Researcher: A cysteine sits among charged and hydrophobic side chains in a mostly helical site on our target, a GCN5-related N-acetyltransferase from Desulforamulus. The target sequence is: MIIRRALQKESLQLSALALRSKKFWGYNNDFIERCCQELVLSPEYIATSQVYVLKNEQIWGFYGMSGKDSEASLDYLFIEPSKINHGYGRSLWLHAVKKATELGFNSILIDSDPNAKGFYLAMGAKQIGEVSSGSIPGRLLPLFCYTIDRFTV

The starting binder is a nanobody: QVQLVESGGGLVQAGGSLRLSCAASGYTGSIFVMGWFRQAPGKEREGVAAMNPRDDKTLYADSVKGRFTISRDKGKNTVYLQMDSLKPEDTATYYCAALVLTDDGEAKEQWGQGTQVTVSS

Modelled complex:
Amino acid sequence: MIIRRALQKESLQLSALALRSKKFWGYNNDFIERCCQELVLSPEYIATSQVYVLKNEQIWGFYGMSGKDSEASLDYLFIEPSKINHGYGRSLWLHAVKKATELGFNSILIDSDPNAKGFYLAMGAKQIGEVSSGSIPGRLLPLFCYTIDRFTV
Amino acid sequence: QVQLVESGGGLVQAGGSLRLSCAASGYTGSIFVMGWFRQAPGKEREGVAAMNPRDDKTLYADSVKGRFTISRDKGKNTVYLQMDSLKPEDTATYYCAALVLTDDGEAKEQWGQGTQVTVSS
């Protein structure tokens, strides 16, 4: 089990994983088709952002994180449906926090799926508002912020 | 089952042009993305160009912008890559790839077998 940087050739594989994860949480095919533009990772995004996979024989999960100035954005965090509830989401999250800290960010913002609110609360993020979905008119997403505590460093 | 078949590769002089095509067959659902990757010997496979067939939005690698054009035939599930002003650095095996959502909601990536493009100086 390793966490490593994603490869450009994995862009469609990771996109497919994200779509399967959304389907697993009960979203129908029409919803999936509407949001696929936001869920699809490009090879360029992989090359220019912080994209990491959790891998054994296969990729079981990944995150994608970008950032500007002092704020990182966690754009993706997905686990293969058959591999949920094994702590892999937490492992990827902790890796993302470490990477954001190393890169000098002060916080991580998350436009969370409503089904993931419990996860981000458990990781120590706080809901600070809501944002409009880019894909689904009228849909609001919980906005979370995780503050990187640099007092101990 | 979705099958992707590339054609149009070959040997060309630097500054020349080639047109690749990729035909998709055997699918029963939606195609979200079709595009091209390439891999030179000893290098990692990299993205070249892609399009979303629903809205025709396109993406290009910086190294090919202005020289390559991705397009499709709406009456057929065929994607084209027009490659102009070819350079020796464009020499690679070119792979068609697609992201498909089947009718039962299974998202999958699909790859062609690749076609060789060789650009001589």

How do they meet?

Modeller: Every structure and binding effect here is computed rather than measured. Numbering runs sequentially along each chain, not by an antibody scheme. The binder's Phe32 rests against that cysteine, target Cys36. CDR1 and CDR2 meet target Glu33, CDR3 covers the helix around target Ala16 and Leu19, and the framework touches target Gln8, Lys9 and Pro43. Each variant is compared with the reference, the best design so far.

Researcher: Should Ser30Leu with Arg54Val be avoided?

Modeller: Yes, predicted binding drops sharply. Ser30 in CDR1 hydrogen-bonds to target Glu33, and Arg54 in CDR2 bonds to its backbone. Hydrocarbon side chains cannot make those bonds, which may explain the loss, though the variant has no reliable pose.

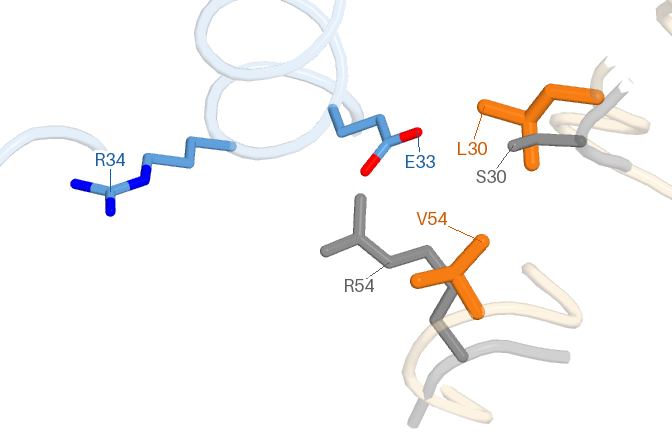
Ser30Leu and Arg54Val beside target Glu33 and Arg34, with old side chains gray, new ones orange and target residues blue. In every panel, a dashed line is a polar contact in that particular model; the text goes by what most predictions agree on, which may be fewer bonds.

Researcher: Does Ser30Thr with Glu109Val make the binder stickier?

Modeller: No, it is predicted to be far less sticky. Thr30 keeps the hydrogen bond to target Glu33. In CDR3, Glu109 lies against target Leu12 and Gln13, whereas valine reaches only Leu12. That shorter reach may be the cost, despite new contacts elsewhere, including a hydrogen bond from binder Lys57 to target Gln37.

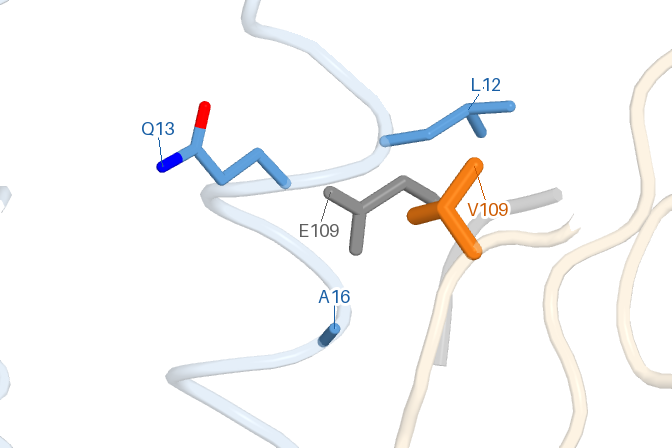
Glu109Val with target Leu12, Gln13 and Ala16.

Researcher: Would you expect Leu99Tyr, Leu101Ile and Gly105Ala to destabilise the complex?

Modeller: Yes, it is likely destabilised severely. Among these CDR3 residues, Leu99 nestles against target Ala16 and Leu19, while the others only graze the surface. Tyrosine may be too bulky there, but without a trustworthy pose the blame stays shared.

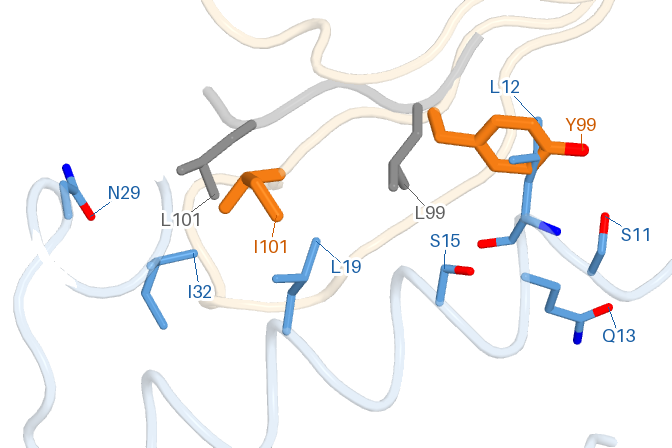
Leu99Tyr and Leu101Ile overlaid on the reference pose, near target Leu12, Leu19, Asn29 and Ile32.

Researcher: Would you expect Asp55Gly, Leu99Asn and Lys108Arg to help engagement?

Modeller: No, they are expected to hinder it greatly, and no clear binding pose emerges. Asp55 only brushes target Gln37, as Lys108 does target Ala16. I therefore suspect polar Asn99, a poor replacement for leucine on a hydrophobic patch.

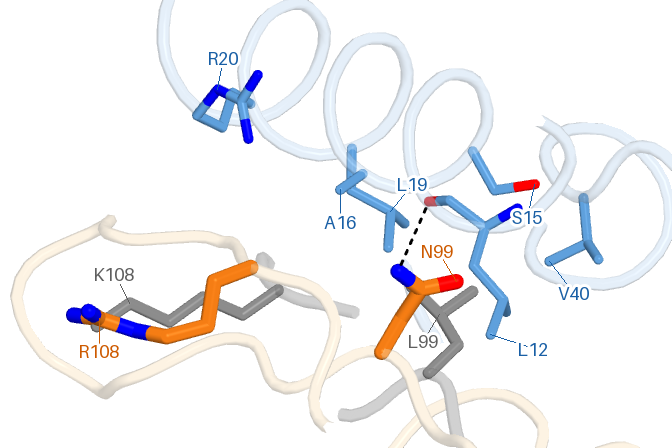
Leu99Asn and Lys108Arg with target Leu12, Ala16, Leu19 and Arg20.

Researcher: Is Leu101Asn with Glu106Ile likely to make the binder stickier?

Modeller: Yes, it is predicted to be stickier, and becomes the reference. Position 101 stays in marginal contact. Glu106 hardly meets target Arg20, but isoleucine packs against it, and binder Lys57 gains a hydrogen bond to target Gln37. Arginine's hydrocarbon stem may suit a nonpolar neighbour, although neither substitution is isolated.

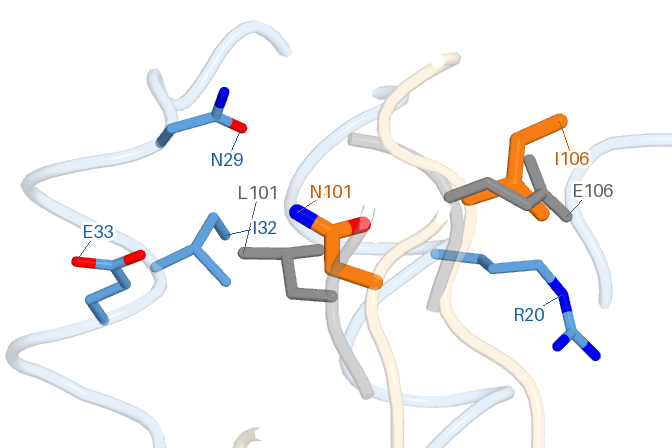
Leu101Asn and Glu106Ile with target Arg20, Asn29, Ile32 and Glu33.

Researcher: Should Glu109Val alone be avoided?

Modeller: Yes, computed binding falls steeply. Glu109 lies along target Leu12 and Gln13, and with valine the binder cannot be placed reliably. A short, branched side chain probably cannot replace glutamate's flexible stem and polar tip.

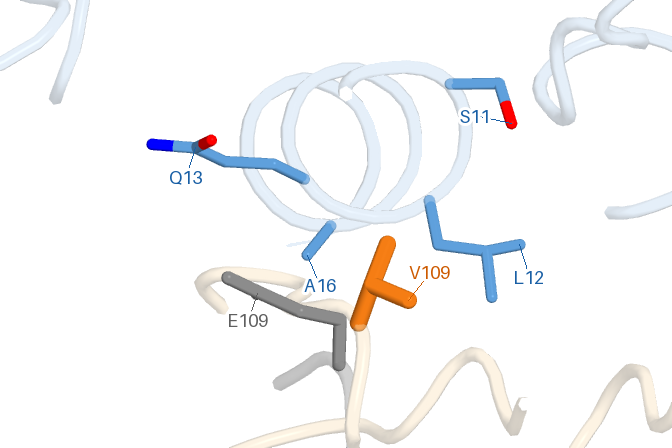
Glu109Val overlaid on the reference pose, near target Leu12, Gln13 and Ala16.

Researcher: Does Arg54Leu with Leu99Val make it stickier?

Modeller: No, it is modelled as much less sticky. In this reference Arg54 forms a salt bridge with target Glu33; leucine keeps the packing but has no charge. Val99 touches target Leu12 and Ala16, giving up Leu19, and binder Lys57 loses its bond to target Gln37. Any of these losses could contribute.

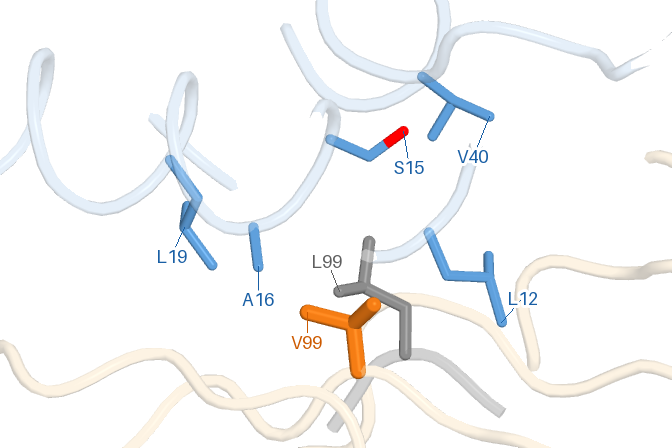
Leu99Val with target Leu12, Ala16 and Leu19.

Researcher: Would you expect Asn101Leu, Gly105Trp and Ala107Gln to destabilise the complex?

Modeller: Yes, a large loss of stability is predicted, with no dependable pose. Positions 101 and 105 make only glancing contact, but Ala107 fits against target Ala16 and Leu19 and has a backbone hydrogen bond with Arg20. Glutamine there, or tryptophan replacing flexible glycine, may push the loop away.

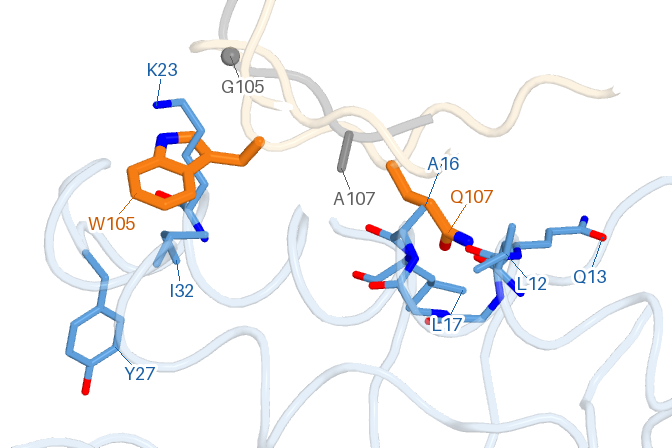
Ala107Gln and Gly105Trp overlaid on the reference pose, near target Ala16, Lys23, Tyr27 and Ile32.

Researcher: Would Ser30Pro with Leu99Arg help the binder engage?

Modeller: No, predicted engagement is far poorer. Ser30 scarcely reaches target Glu33 in this reference, though proline could distort CDR1. Arginine would bring bulk and charge to the nonpolar target Ala16 and Leu19. With the pose uncertain, both explanations are tentative.

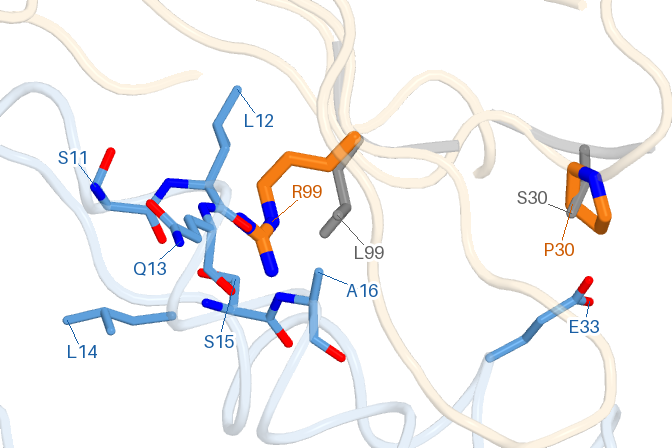
Leu99Arg and Ser30Pro overlaid on the reference pose, near target Leu12, Ala16 and Glu33.

Researcher: Is Phe32Leu likely to make it stickier?

Modeller: Yes, predicted binding improves, and Leu32 joins the reference. Phenylalanine contacts target Leu19, Ile32 and Cys36, while leucine settles against Glu33 and Cys36. Binder Ile106 also loses its packing with target Arg20. The smaller hydrophobe may seat CDR1 more comfortably, but the contacts alone don't explain the gain.

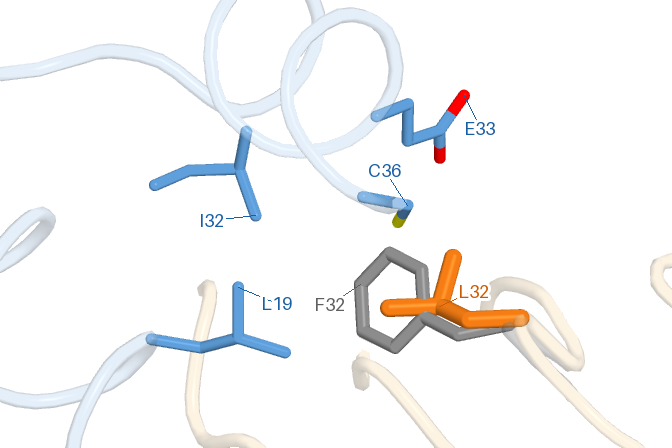
Phe32Leu with target Leu19, Ile32, Glu33 and Cys36.

Researcher: Should Gly105Asn be avoided?

Modeller: Yes, predicted binding drops. Glycine only skims target Lys23 and Asn29, whereas asparagine packs against the first and hydrogen-bonds to the second. Those added contacts don't account for a loss; perhaps the loop needs glycine's backbone freedom.

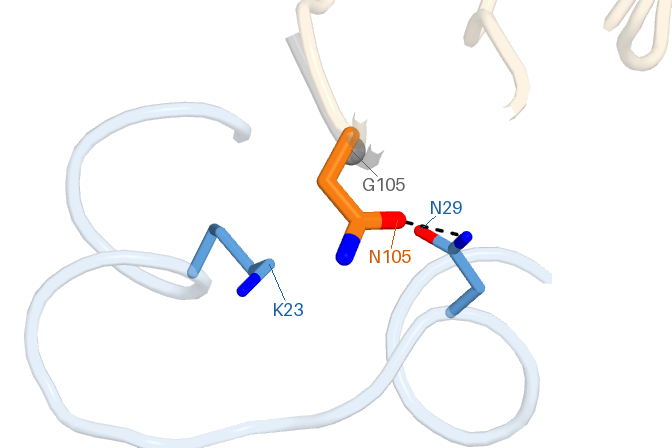
Gly105Asn with target Lys23 and Asn29.

Researcher: Does Leu32Gln with Leu99Trp make the binder stickier?

Modeller: No, it is expected to be far less sticky, and its placement is unresolved. Glutamine makes the contact with target Glu33 and Cys36 more polar, while tryptophan may overfill leucine's place at target Ala16 and Leu19.

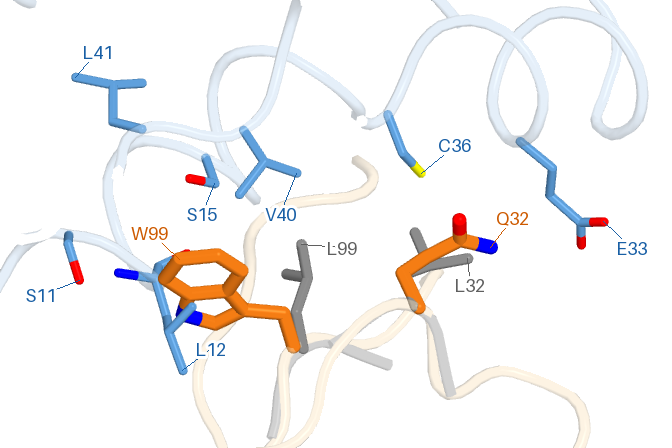
Leu99Trp and Leu32Gln overlaid on the reference pose, near target Leu12, Glu33, Cys36 and Val40.

Researcher: Would you expect Glu109Ile to destabilise the complex?

Modeller: Yes, the modelled complex is strongly destabilised. Like valine alone, isoleucine leaves no credible pose. The spot beside target Leu12 and Gln13 seems to disfavor branched hydrophobes, though shape and charge cannot be separated here.

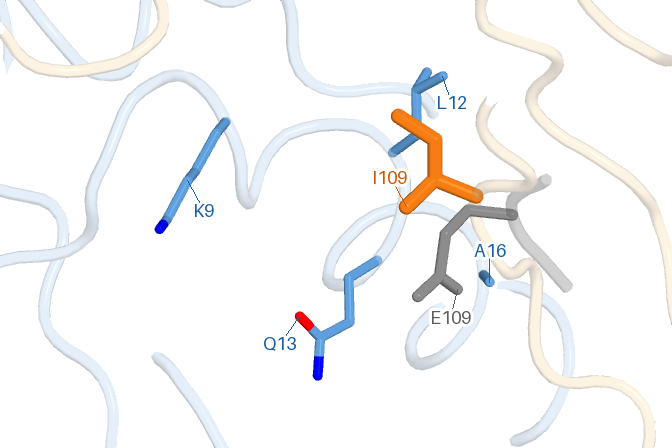
Glu109Ile overlaid on the reference pose, near target Lys9, Leu12, Gln13 and Ala16.

Researcher: Would Leu32Asp, Gly105Ala and Ala107Pro help engagement?

Modeller: No, they are predicted to hinder it badly. Aspartate would put negative charge where leucine meets target Glu33. Proline constrains the backbone and could disturb Ala107's hydrogen bond with target Arg20, and alanine may stiffen the loop. No firm pose distinguishes these possibilities.

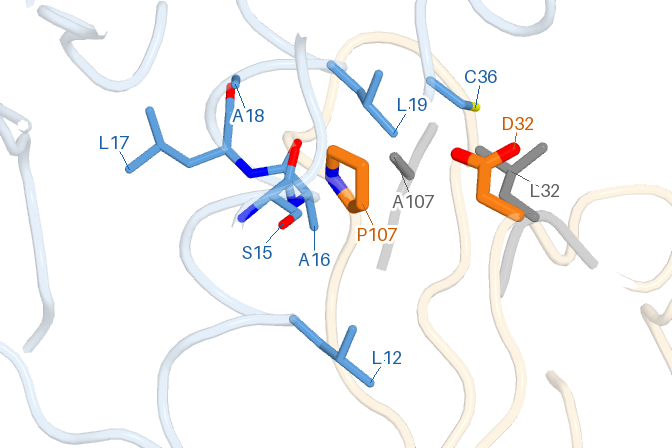
Ala107Pro and Leu32Asp overlaid on the reference pose, near target Ala16, Leu19 and Cys36.

Researcher: Is Arg54Gly likely to make it stickier?

Modeller: No, it is predicted to be less sticky. Here Arg54 hydrogen-bonds to the backbone of target Glu33, while glycine makes no lasting contact. This single substitution suggests that arginine's long reach helps anchor CDR2.

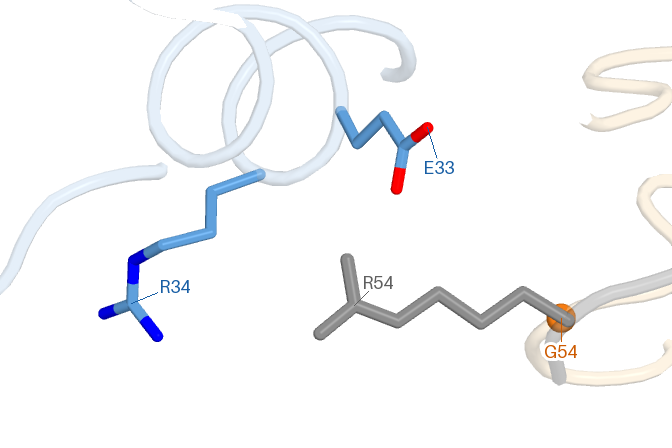
Arg54Gly with target Glu33 and Arg34.

Researcher: Should Ser30Thr, Asn52Phe and Asn101Leu together be avoided?

Modeller: No, they boost predicted binding and are carried forward. Asn52 has no stable contact, but phenylalanine covers target Cys36, Gln37 and Val40. Thr30 trades a hydrogen bond to target Glu33 for packing, and Leu101 trades one to target Asn29 for packing against Asn29 and Ile32. Binder Asp55 and Lys57 gain contacts with target Gln37, although binder Val33 leaves target Val40 and binder Arg54 nears the like-charged target Arg34. Added nonpolar burial plausibly outweighs these costs, but no single substitution can take the credit.

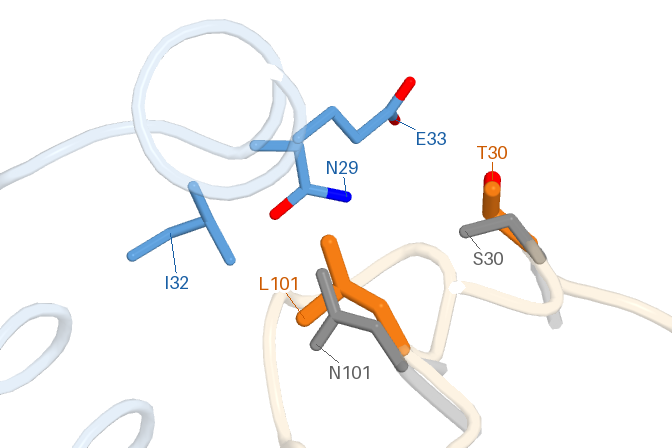
Asn101Leu and Ser30Thr with target Asn29, Ile32 and Glu33.

Researcher: Which design is best overall?

Modeller: That last variant, with a confidently modelled interface and far better predicted binding than the start. It carries Ser30Thr, Phe32Leu, Asn52Phe and Glu106Ile, with position 101 back to leucine: QVQLVESGGGLVQAGGSLRLSCAASGYTGTILVMGWFRQAPGKEREGVAAMFPRDDKTLYADSVKGRFTISRDKGKNTVYLQMDSLKPEDTATYYCAALVLTDDGIAKEQWGQGTQVTVSS

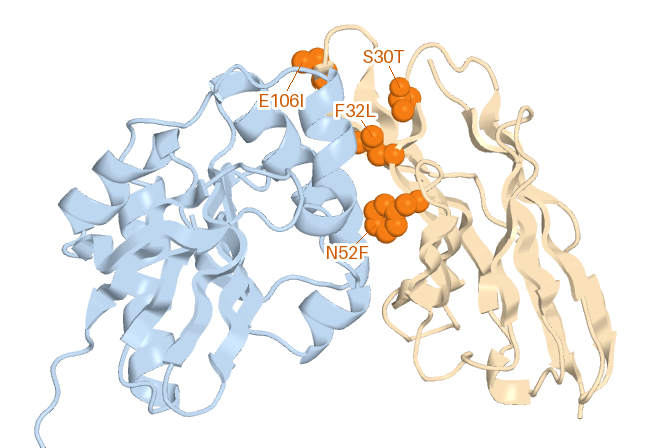
The final complex, with the target pale blue, the binder pale orange and side chains differing from the start as orange spheres.

Researcher: What does this target want from a binder?

Modeller: The predictions favor closely fitted hydrophobes flanked by long, charged side chains. Single substitutions support the binder's Leu32 against target Cys36, Arg54 reaching target Glu33, Glu109 along target Leu12 and Gln13, and glycine at 105. Combined substitutions suggest, less firmly, Leu99 and small Ala107 against target Ala16 and Leu19, an aromatic ring at 52 over target Cys36 and Val40, and isoleucine at 106.

They disfavor branched hydrophobes at binder position 109 and removing arginine at 54. Variants that replace Leu99, enlarge or constrain Ala107, or make position 32 polar are all predicted to fare much worse, though always alongside other substitutions.